# Mutating a nanobody against the molybdopterin synthase sulfur carrier subunit

A small protein that mixes aromatic side chains, many lysines and a glycine-ended tail poses an awkward chemical problem: a binder must bury nonpolar surface without stranding charges or backbone polar groups away from water. The target here is the molybdopterin synthase sulfur carrier subunit from Alphaproteobacteria.

Target sequence: MIIKYFSWVKDIVGKSEETISISPDIDTPEKLIDFLITKNEQYKKAFSKRATIKVAQNKIYISKSTKIKNDDEIAFFPPVTGG

Starting nanobody (VHH): QVQLVESGGGMVQPGGSLRLSCAASGFTVREYIMSWVRRAPGKGPEWVSYILEGEGYELYADSVKGRFTISRDNAKNTLYLQMNSLKPEDTALYYCARDSDDEDDTDYWGQGTQVTVSS

The predicted pose of the binder on its target:
């Protein structure tokens, strides 16, 4: 799985991209975030407001319940939202 | 300071094309996540497309993929949305928006440009 990070998510995680191999049980963005926050304090901090972070699968904007696979490209980025 | 001005909206028949522009001032568009958001009559905002900072990583809502293309011209500091094969359901007020670079700051929005697709 290729994971890309953008904006302040990238700055807090400290990298723009990484390649990881995940268990088949990690099959949604929500479960992927749960895994990532166990890696270290930087990931935990980056995803502390996880409801505000958006996700894309293979350049398609998706929900956090959409099924994902280990050969996907996943992007995490903050929303552009009005208040 | 920061300003976003949309233009290029109008009336078009189904199957037609329009190109929206967003002139930005007070910041460099390449350095921020930029997006097009639309608000159809009686509906909340729908994020149509994003272009992420740096290399121009473009993202689309499934409903517009293959029909719409987001781009930017860094020399003109301008964001574009090329809309092809327009459908009546694309009728909306289209906004250009800039992501905040701080999780606690508010985003910036333009005033919008109206797109109407009808026969």
């Amino acid at each position: 799985m290729i994971i890309k990070y953008f904006s302040w998510v990238k700055d807090i995680v400290g990298k723009s991209e990484e390649t990881i191999s995940i268990s088949p049980d990690i099959d949604t963005p929500e479960k992927l975030i749960d895994f990532l926050i166990t890696k270290n304090e930087q990931y935990k901090k980056a995803f502390s407001k996880r409801a505000t972070i958006k996700v894309a699968q293979n350049k398609i904007y998706i929900s956090k319940s959409t099924k994902i696979k280990n050969d996907d490209e996943i992007a995490f980025f903050p929303p552009v939202t009005g208040g | 300071q920061v300003q976003l001005v949309e233009s290029g909206g109008g009336m078009v028949q189904p199957g037609g094309s329009l190109r929206l522009s967003c002139a930005a001032s007070g910041f460099t568009v390449r350095e921020y996540i930029m997006s097009w958001v639309r608000r159809a009559p009686g509906k909340g905002p729908e994020w149509v497309s994003y272009i992420l900072e740096g290399e121009g990583y473009e993202l689309y809502a499934d409903s517009v993929k293959g029909r719409f293309t987001i781009s930017r011209d860094n020399a003109k500091n301008t964001l574009y949305l090329q809309m092809n094969s327009l459908k009546p359901e694309d009728t909306a007020l289209y906004y250009c928006a800039r992501d905040s670079d701080d999780e606690d700051d508010t985003d910036y929005w333009g005033q919008g440009t109206q797109v109407t697709v009808s026969s």

All structures and outcomes here are model predictions, not experimental results. Numbering is sequential along each chain, with no antibody scheme. Each trial mutates the parent sequence, meaning the best design so far, and is compared with it.

## Trial 1: Glu53Tyr+Glu58Ser

The starting nanobody cannot be placed reliably on the target, so these CDR2 glutamates have no assignable partners. Replacing both is disfavored by the calculation. The pose stays uncertain, leaving no contacts to explain why.

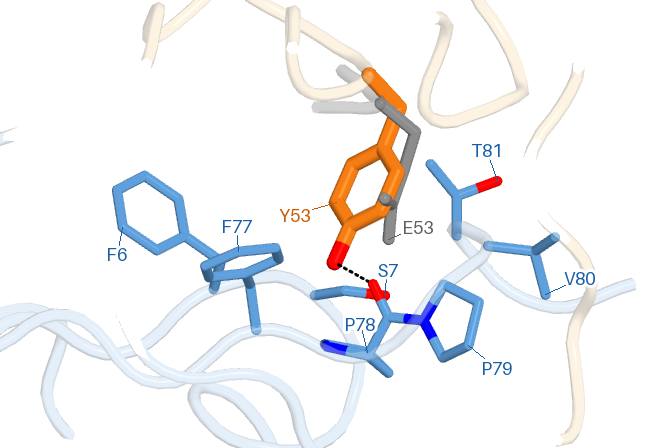
Glu53Tyr, with the old side chain gray, the new one orange and target residues blue, including Phe6, Ser7 and Phe77. Dashes in these pictures mark polar contacts in a single prediction; only those that persist from model to model count as bonds in the text.

## Trial 2: Ser100His

CDR3 Ser100, also without defined contacts, becomes a larger histidine. The calculation is essentially indifferent. No dependable pose emerges, and serine stays.

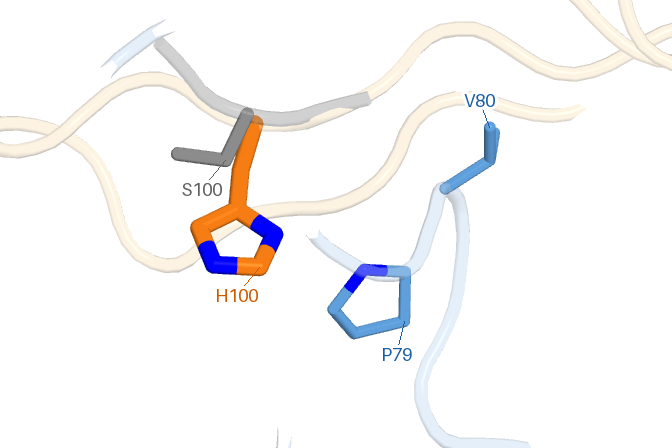
Ser100His with target Pro79 and Val80.

## Trial 3: Gly54Asp+Asp102Ser

With the binder still unplaced, this pair adds a carboxylate to CDR2 and removes one from CDR3. The calculation favors it, and it becomes the parent sequence.

A defined pose appears. Asp54 forms a salt bridge with target Lys4 and rests against target Phe6, while Ser102 grazes target Trp8. Charge pairing plausibly helps orient the binder, but neither mutation can be credited alone.

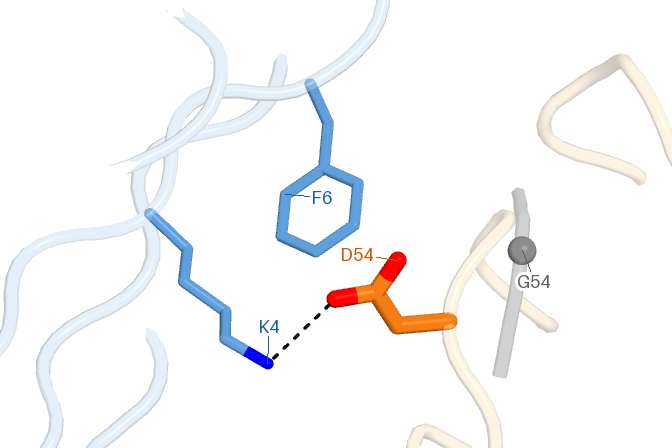
Gly54Asp with target Lys4 and Phe6.

## Trial 4: Leu59Gly+Asp107Ile

CDR2 Leu59 nestles among target Ala56, Lys59, Ile60 and Phe77. CDR3 Asp107 lies against Val80 and Thr81 in the target's tail, hydrogen bonding to the latter. The double mutation is strongly disfavored. The pose becomes unreliable, perhaps because glycine leaves a cavity, isoleucine lacks side-chain hydrogen bonds, or both.

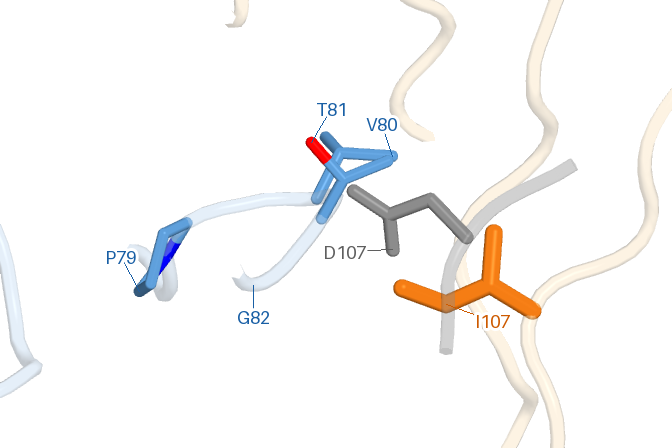
Asp107Ile with target Pro79 through Gly82.

## Trial 5: Leu59Tyr

Here Leu59 alone changes, bringing a phenol to its site by target Ala56 and Phe77. The calculation disfavors this. Tyrosine abandons leucine's partners for target Tyr61, which binder Trp47 stops touching. The ring probably fits the original site poorly.

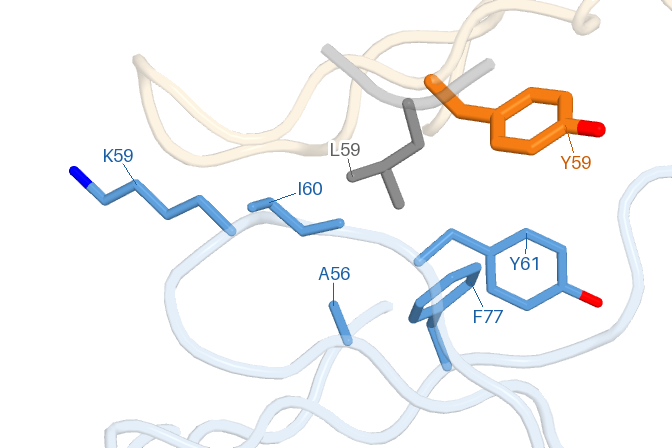
Leu59Tyr with target Ala56, Tyr61 and Phe77.

## Trial 6: Ser35Phe+Tyr57Asp

CDR1 Ser35 only brushes target Val80, whereas CDR2 Tyr57 covers target Phe6, Lys59 and Ala75 and hydrogen bonds to target Glu73. This pair is heavily disfavored. No trustworthy pose remains. Crowding by phenylalanine and loss of the tyrosine are both plausible causes.

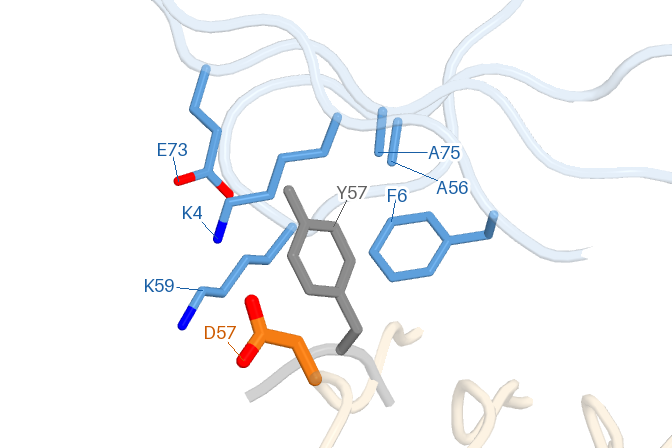
Tyr57Asp with target Phe6, Lys59, Glu73 and Ala75.

## Trial 7: Glu53Asp+Glu103Pro

Glu53 contacts the target at Phe6, hydrogen bonds to its Ser7 backbone and forms a salt bridge with its Lys10. CDR3 Glu103 leans on target Trp8. The calculation disfavors the combination.

Pro103 still meets target Trp8, but Asp53 keeps only target Phe6, and binder Asp54 loses its salt bridge. Aspartate's shorter reach is a likely factor, though proline may contribute.

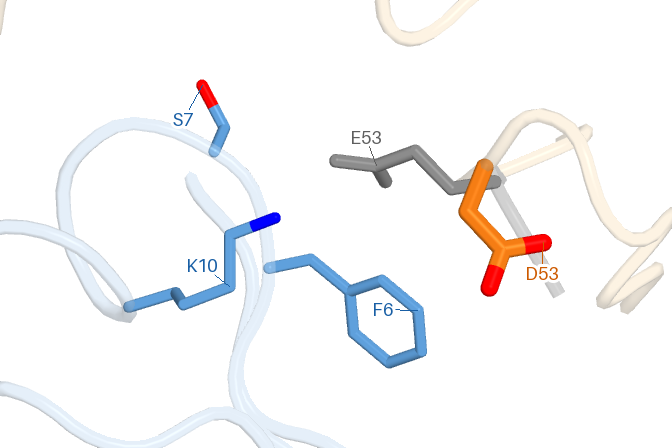
Glu53Asp with target Phe6, Ser7 and Lys10.

## Trial 8: Ser102Met

Ser102, at the edge of target Trp8, becomes a long nonpolar residue. The result is about level, so serine is retained. Methionine also just skims the ring, suggesting that extra bulk finds little to grip. Elsewhere, binder Ile33 and Ser35 engage target Val80, while binder Asp107 loses its backbone pairing with target Thr81.

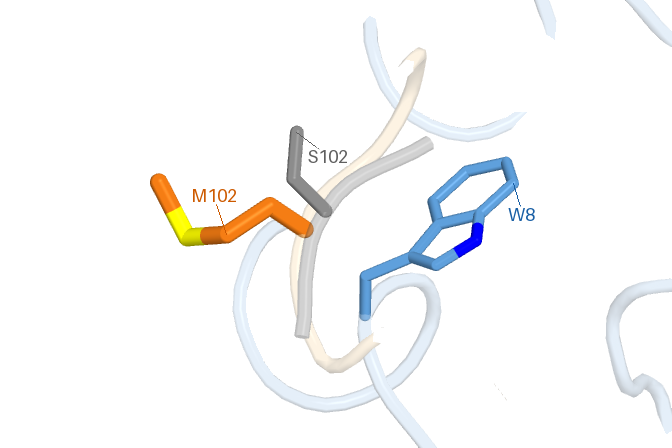
Ser102Met with target Trp8.

## Trial 9: Asp99Ser

CDR3 Asp99 hydrogen bonds to target Ser7. Serine is favored by the calculation and joins the parent sequence.

It touches target Ser7 and Val80 only lightly. Binder Ile33 and Ser35 gain contact with that valine, but they also do so in trial 8 without benefit, so contacts hardly explain the gain. Removing a partly buried charge may lower the cost of shedding water.

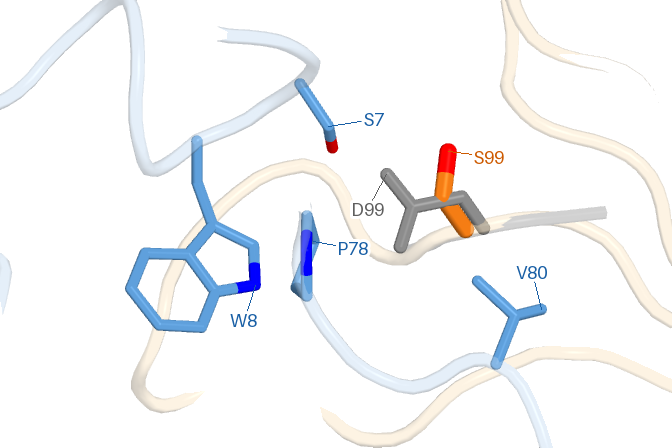
Asp99Ser with target Ser7, Trp8, Pro78 and Val80.

## Trial 10: Glu103Pro

Glu103, lying against target Trp8, now becomes proline by itself. The calculation strongly disfavors it. The binder can no longer be placed with confidence. Proline may restrict CDR3 unhelpfully, although the pose survives it in trial 7, so sequence context seems to matter.

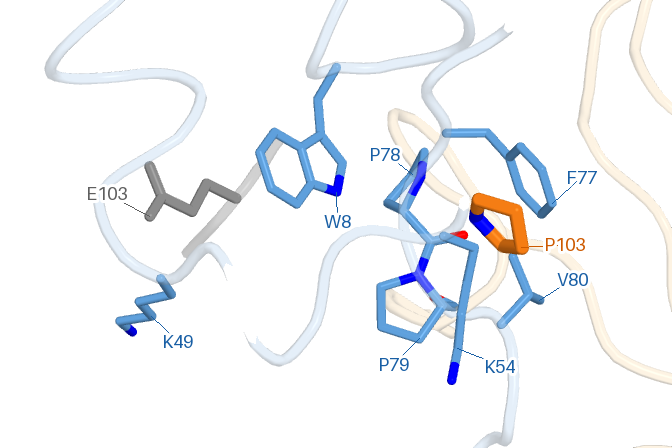
Glu103Pro overlaid on the parent's pose, with target Trp8, Lys49 and Lys54.

## Trial 11: Ile33Met

CDR1 Ile33 sits against target Ser7, Phe77, Pro78 and Val80. The calculation favors methionine, which is carried forward.

Met33 keeps those partners except Val80, which now meets binder Val37. Binder Thr106 reaches target Gly82, and binder Asp107 regains its backbone pairing with target Thr81. An unbranched side chain may give the tail room to settle.

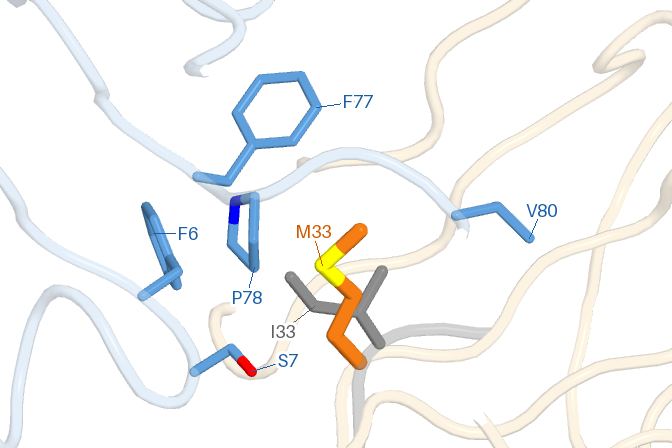
Ile33Met with target Ser7, Phe77, Pro78 and Val80.

## Trial 12: Tyr57Phe

This mutation removes only the hydroxyl from Tyr57, the hydrogen bond partner of target Glu73. It is sharply disfavored. The ring still contacts target Phe6, Lys59 and Ala75 and lies against Glu73 without bonding. The likely penalty is a carboxylate screened from water and deprived of its donor.

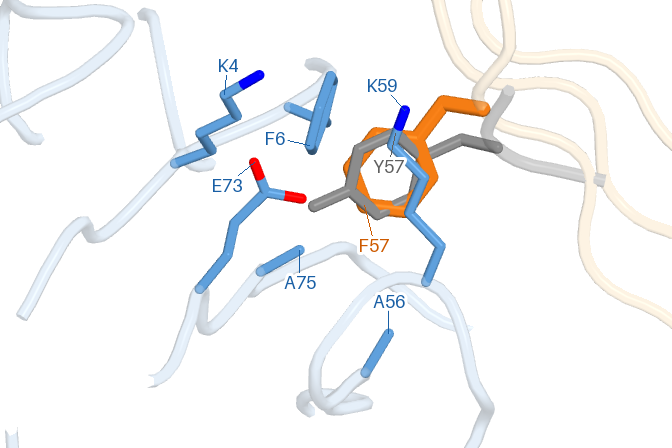
Tyr57Phe with target Phe6, Lys59, Glu73 and Ala75.

## Trial 13: Ser102Gly

Ser102, in marginal contact with target Trp8, loses its side chain. The calculation disfavors this by a wide margin. Glycine grazes target Trp8 and Asp11, but the tail contacts gained in trial 11 disappear. Since methionine is tolerated here in an earlier parent, excess loop flexibility is a likelier cause than the missing hydroxyl.

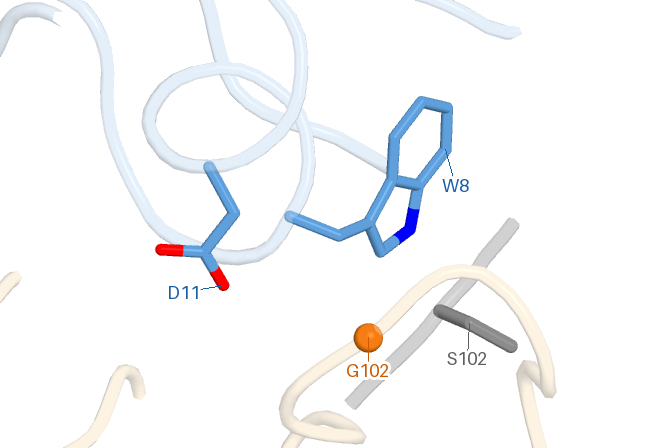
Ser102Gly with target Trp8 and Asp11.

## Trial 14: Leu52Phe

CDR2 Leu52 presses against target Phe6 and Phe77. An aromatic replacement is strongly disfavored. Phenylalanine keeps both partners, but binder Tyr50 loses its hydrogen bond to the target's Val80 backbone. The extra bulk probably disturbs the tail, and a new salt bridge from binder Glu103 to target Lys49 does not compensate.

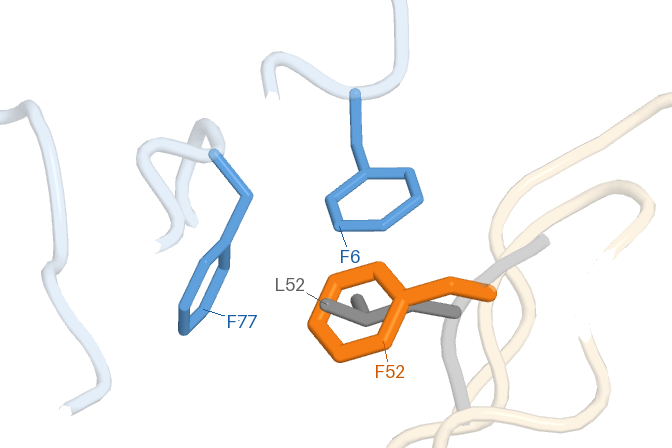
Leu52Phe with target Phe6 and Phe77.

## Trial 15: Glu53Asp

Glu53, which reaches target Phe6, Ser7 and Lys10, is shortened by one methylene with no accompanying mutation. The calculation heavily disfavors the change. As in trial 7, the bonds to target Ser7 and Lys10 vanish, along with binder Asp54's salt bridge. The same charge apparently does little without the reach.

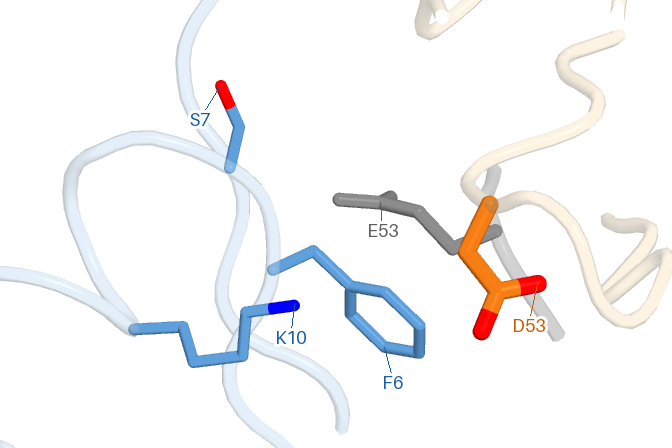
Glu53Asp with target Phe6, Ser7 and Lys10.

## Trial 16: Ser100Asn

Ser100 makes glancing contact with target Ser7 and Trp8. Asparagine is disfavored. It adds only a faint touch on target Thr81, so the contacts offer no clear explanation.

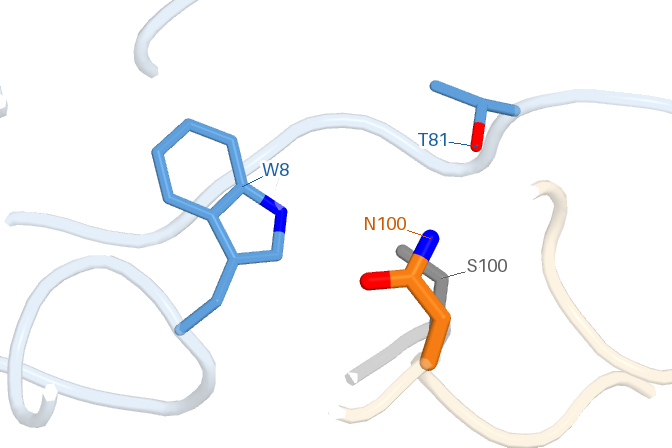
Ser100Asn with target Trp8 and Thr81.

## Trial 17: Thr106Pro

CDR3 Thr106 rests on target Gly82. Proline here is strongly disfavored by the calculation. The pose becomes uncertain, possibly because proline distorts the backbone just where binder Asp107 pairs with the tail.

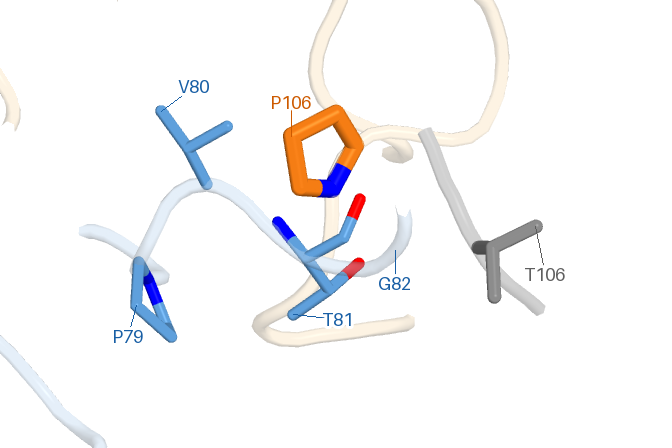
Thr106Pro overlaid on the parent's pose, with target Pro79 through Gly82.

## Trial 18: Leu59Trp

Leu59, among target Ala56, Lys59, Ile60 and Phe77, takes the largest aromatic side chain. The calculation sharply disfavors it. Like tyrosine, tryptophan contacts target Tyr61 instead. The pose shifts, and binder Met33 leaves target Phe77 and Pro78. Both rings seem too large for leucine's site.

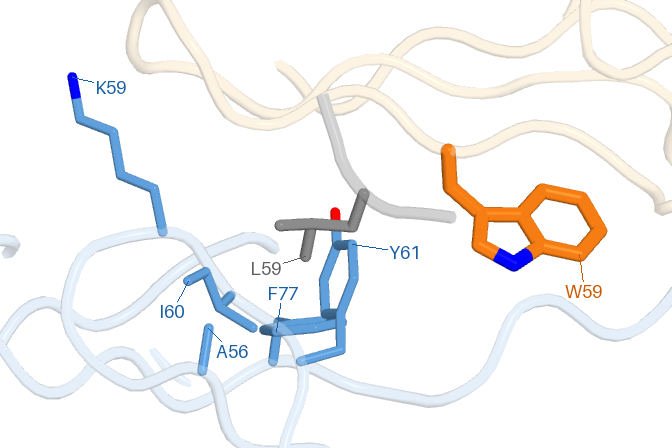
Leu59Trp with target Ala56, Tyr61 and Phe77.

## Trial 19: Asp54Phe

Asp54 pairs with target Lys4 and touches target Phe6. Phenylalanine is disfavored. It finds no stable partner, and binder Tyr57 also loses target Phe6. This suggests that the salt bridge helps seat CDR2.

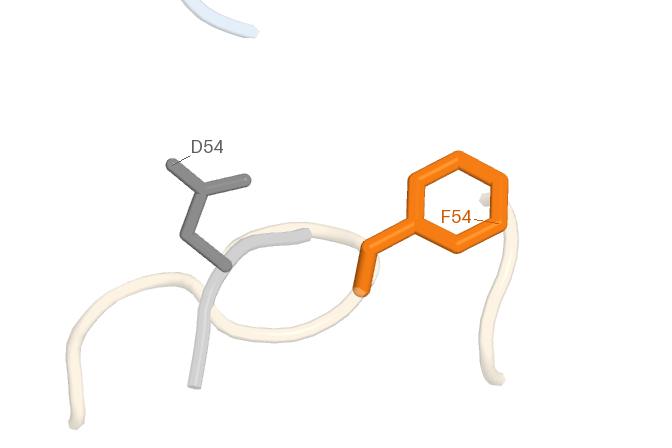
Asp54Phe, with no target residue near enough to draw.

## What this target wants from a binder

The best design comes from trial 11 and carries Ile33Met+Gly54Asp+Asp99Ser+Asp102Ser. It is strongly favored over the start, and its interface is confidently predicted.

Final sequence: QVQLVESGGGMVQPGGSLRLSCAASGFTVREYMMSWVRRAPGKGPEWVSYILEDEGYELYADSVKGRFTISRDNAKNTLYLQMNSLKPEDTALYYCARSSDSEDDTDYWGQGTQVTVSS

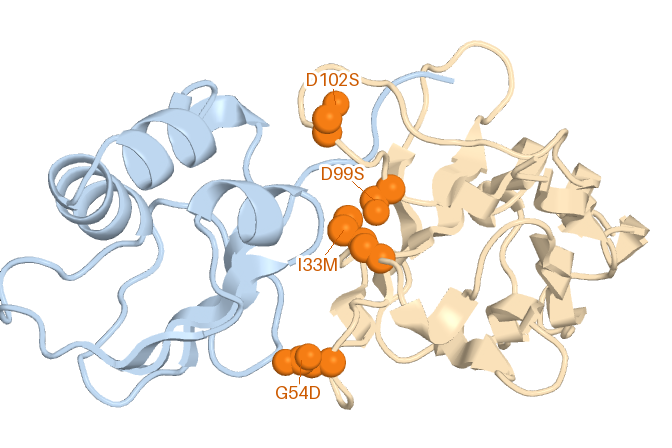
The final complex, with the target pale blue, the binder pale orange and mutated side chains as orange spheres.

The predictions favor moderately sized nonpolar side chains over the target's Phe6 and Phe77 surface: binder Leu52, Leu59 and the flexible Met33. Around them, they favor precisely placed polar groups. Binder Glu53 has the length to reach target Ser7 and Lys10, binder Asp54 complements target Lys4, and binder Tyr57 offers a hydroxyl to target Glu73.

The target's tail, Val80 through Gly83, is the other main anchor. Binder Val37 and Thr106 provide packing, while binder Tyr50, Asp107 and Trp109 both pack and hydrogen bond to its backbone. Elsewhere, binder Trp47 covers target Tyr61, binder Glu103 meets target Trp8 and Ser48, and the small, neutral binder Ser99 hydrogen bonds to target Ser7 in the final model.

On the binder, the predictions argue against aromatic rings at 52, 54 and 59, a shorter acid at 53, losing the hydroxyl at 57, asparagine at 100, glycine at 102, and proline at 103 or 106. Even conservative mutations deserve caution, because a single hydroxyl or methylene can carry a large computed effect.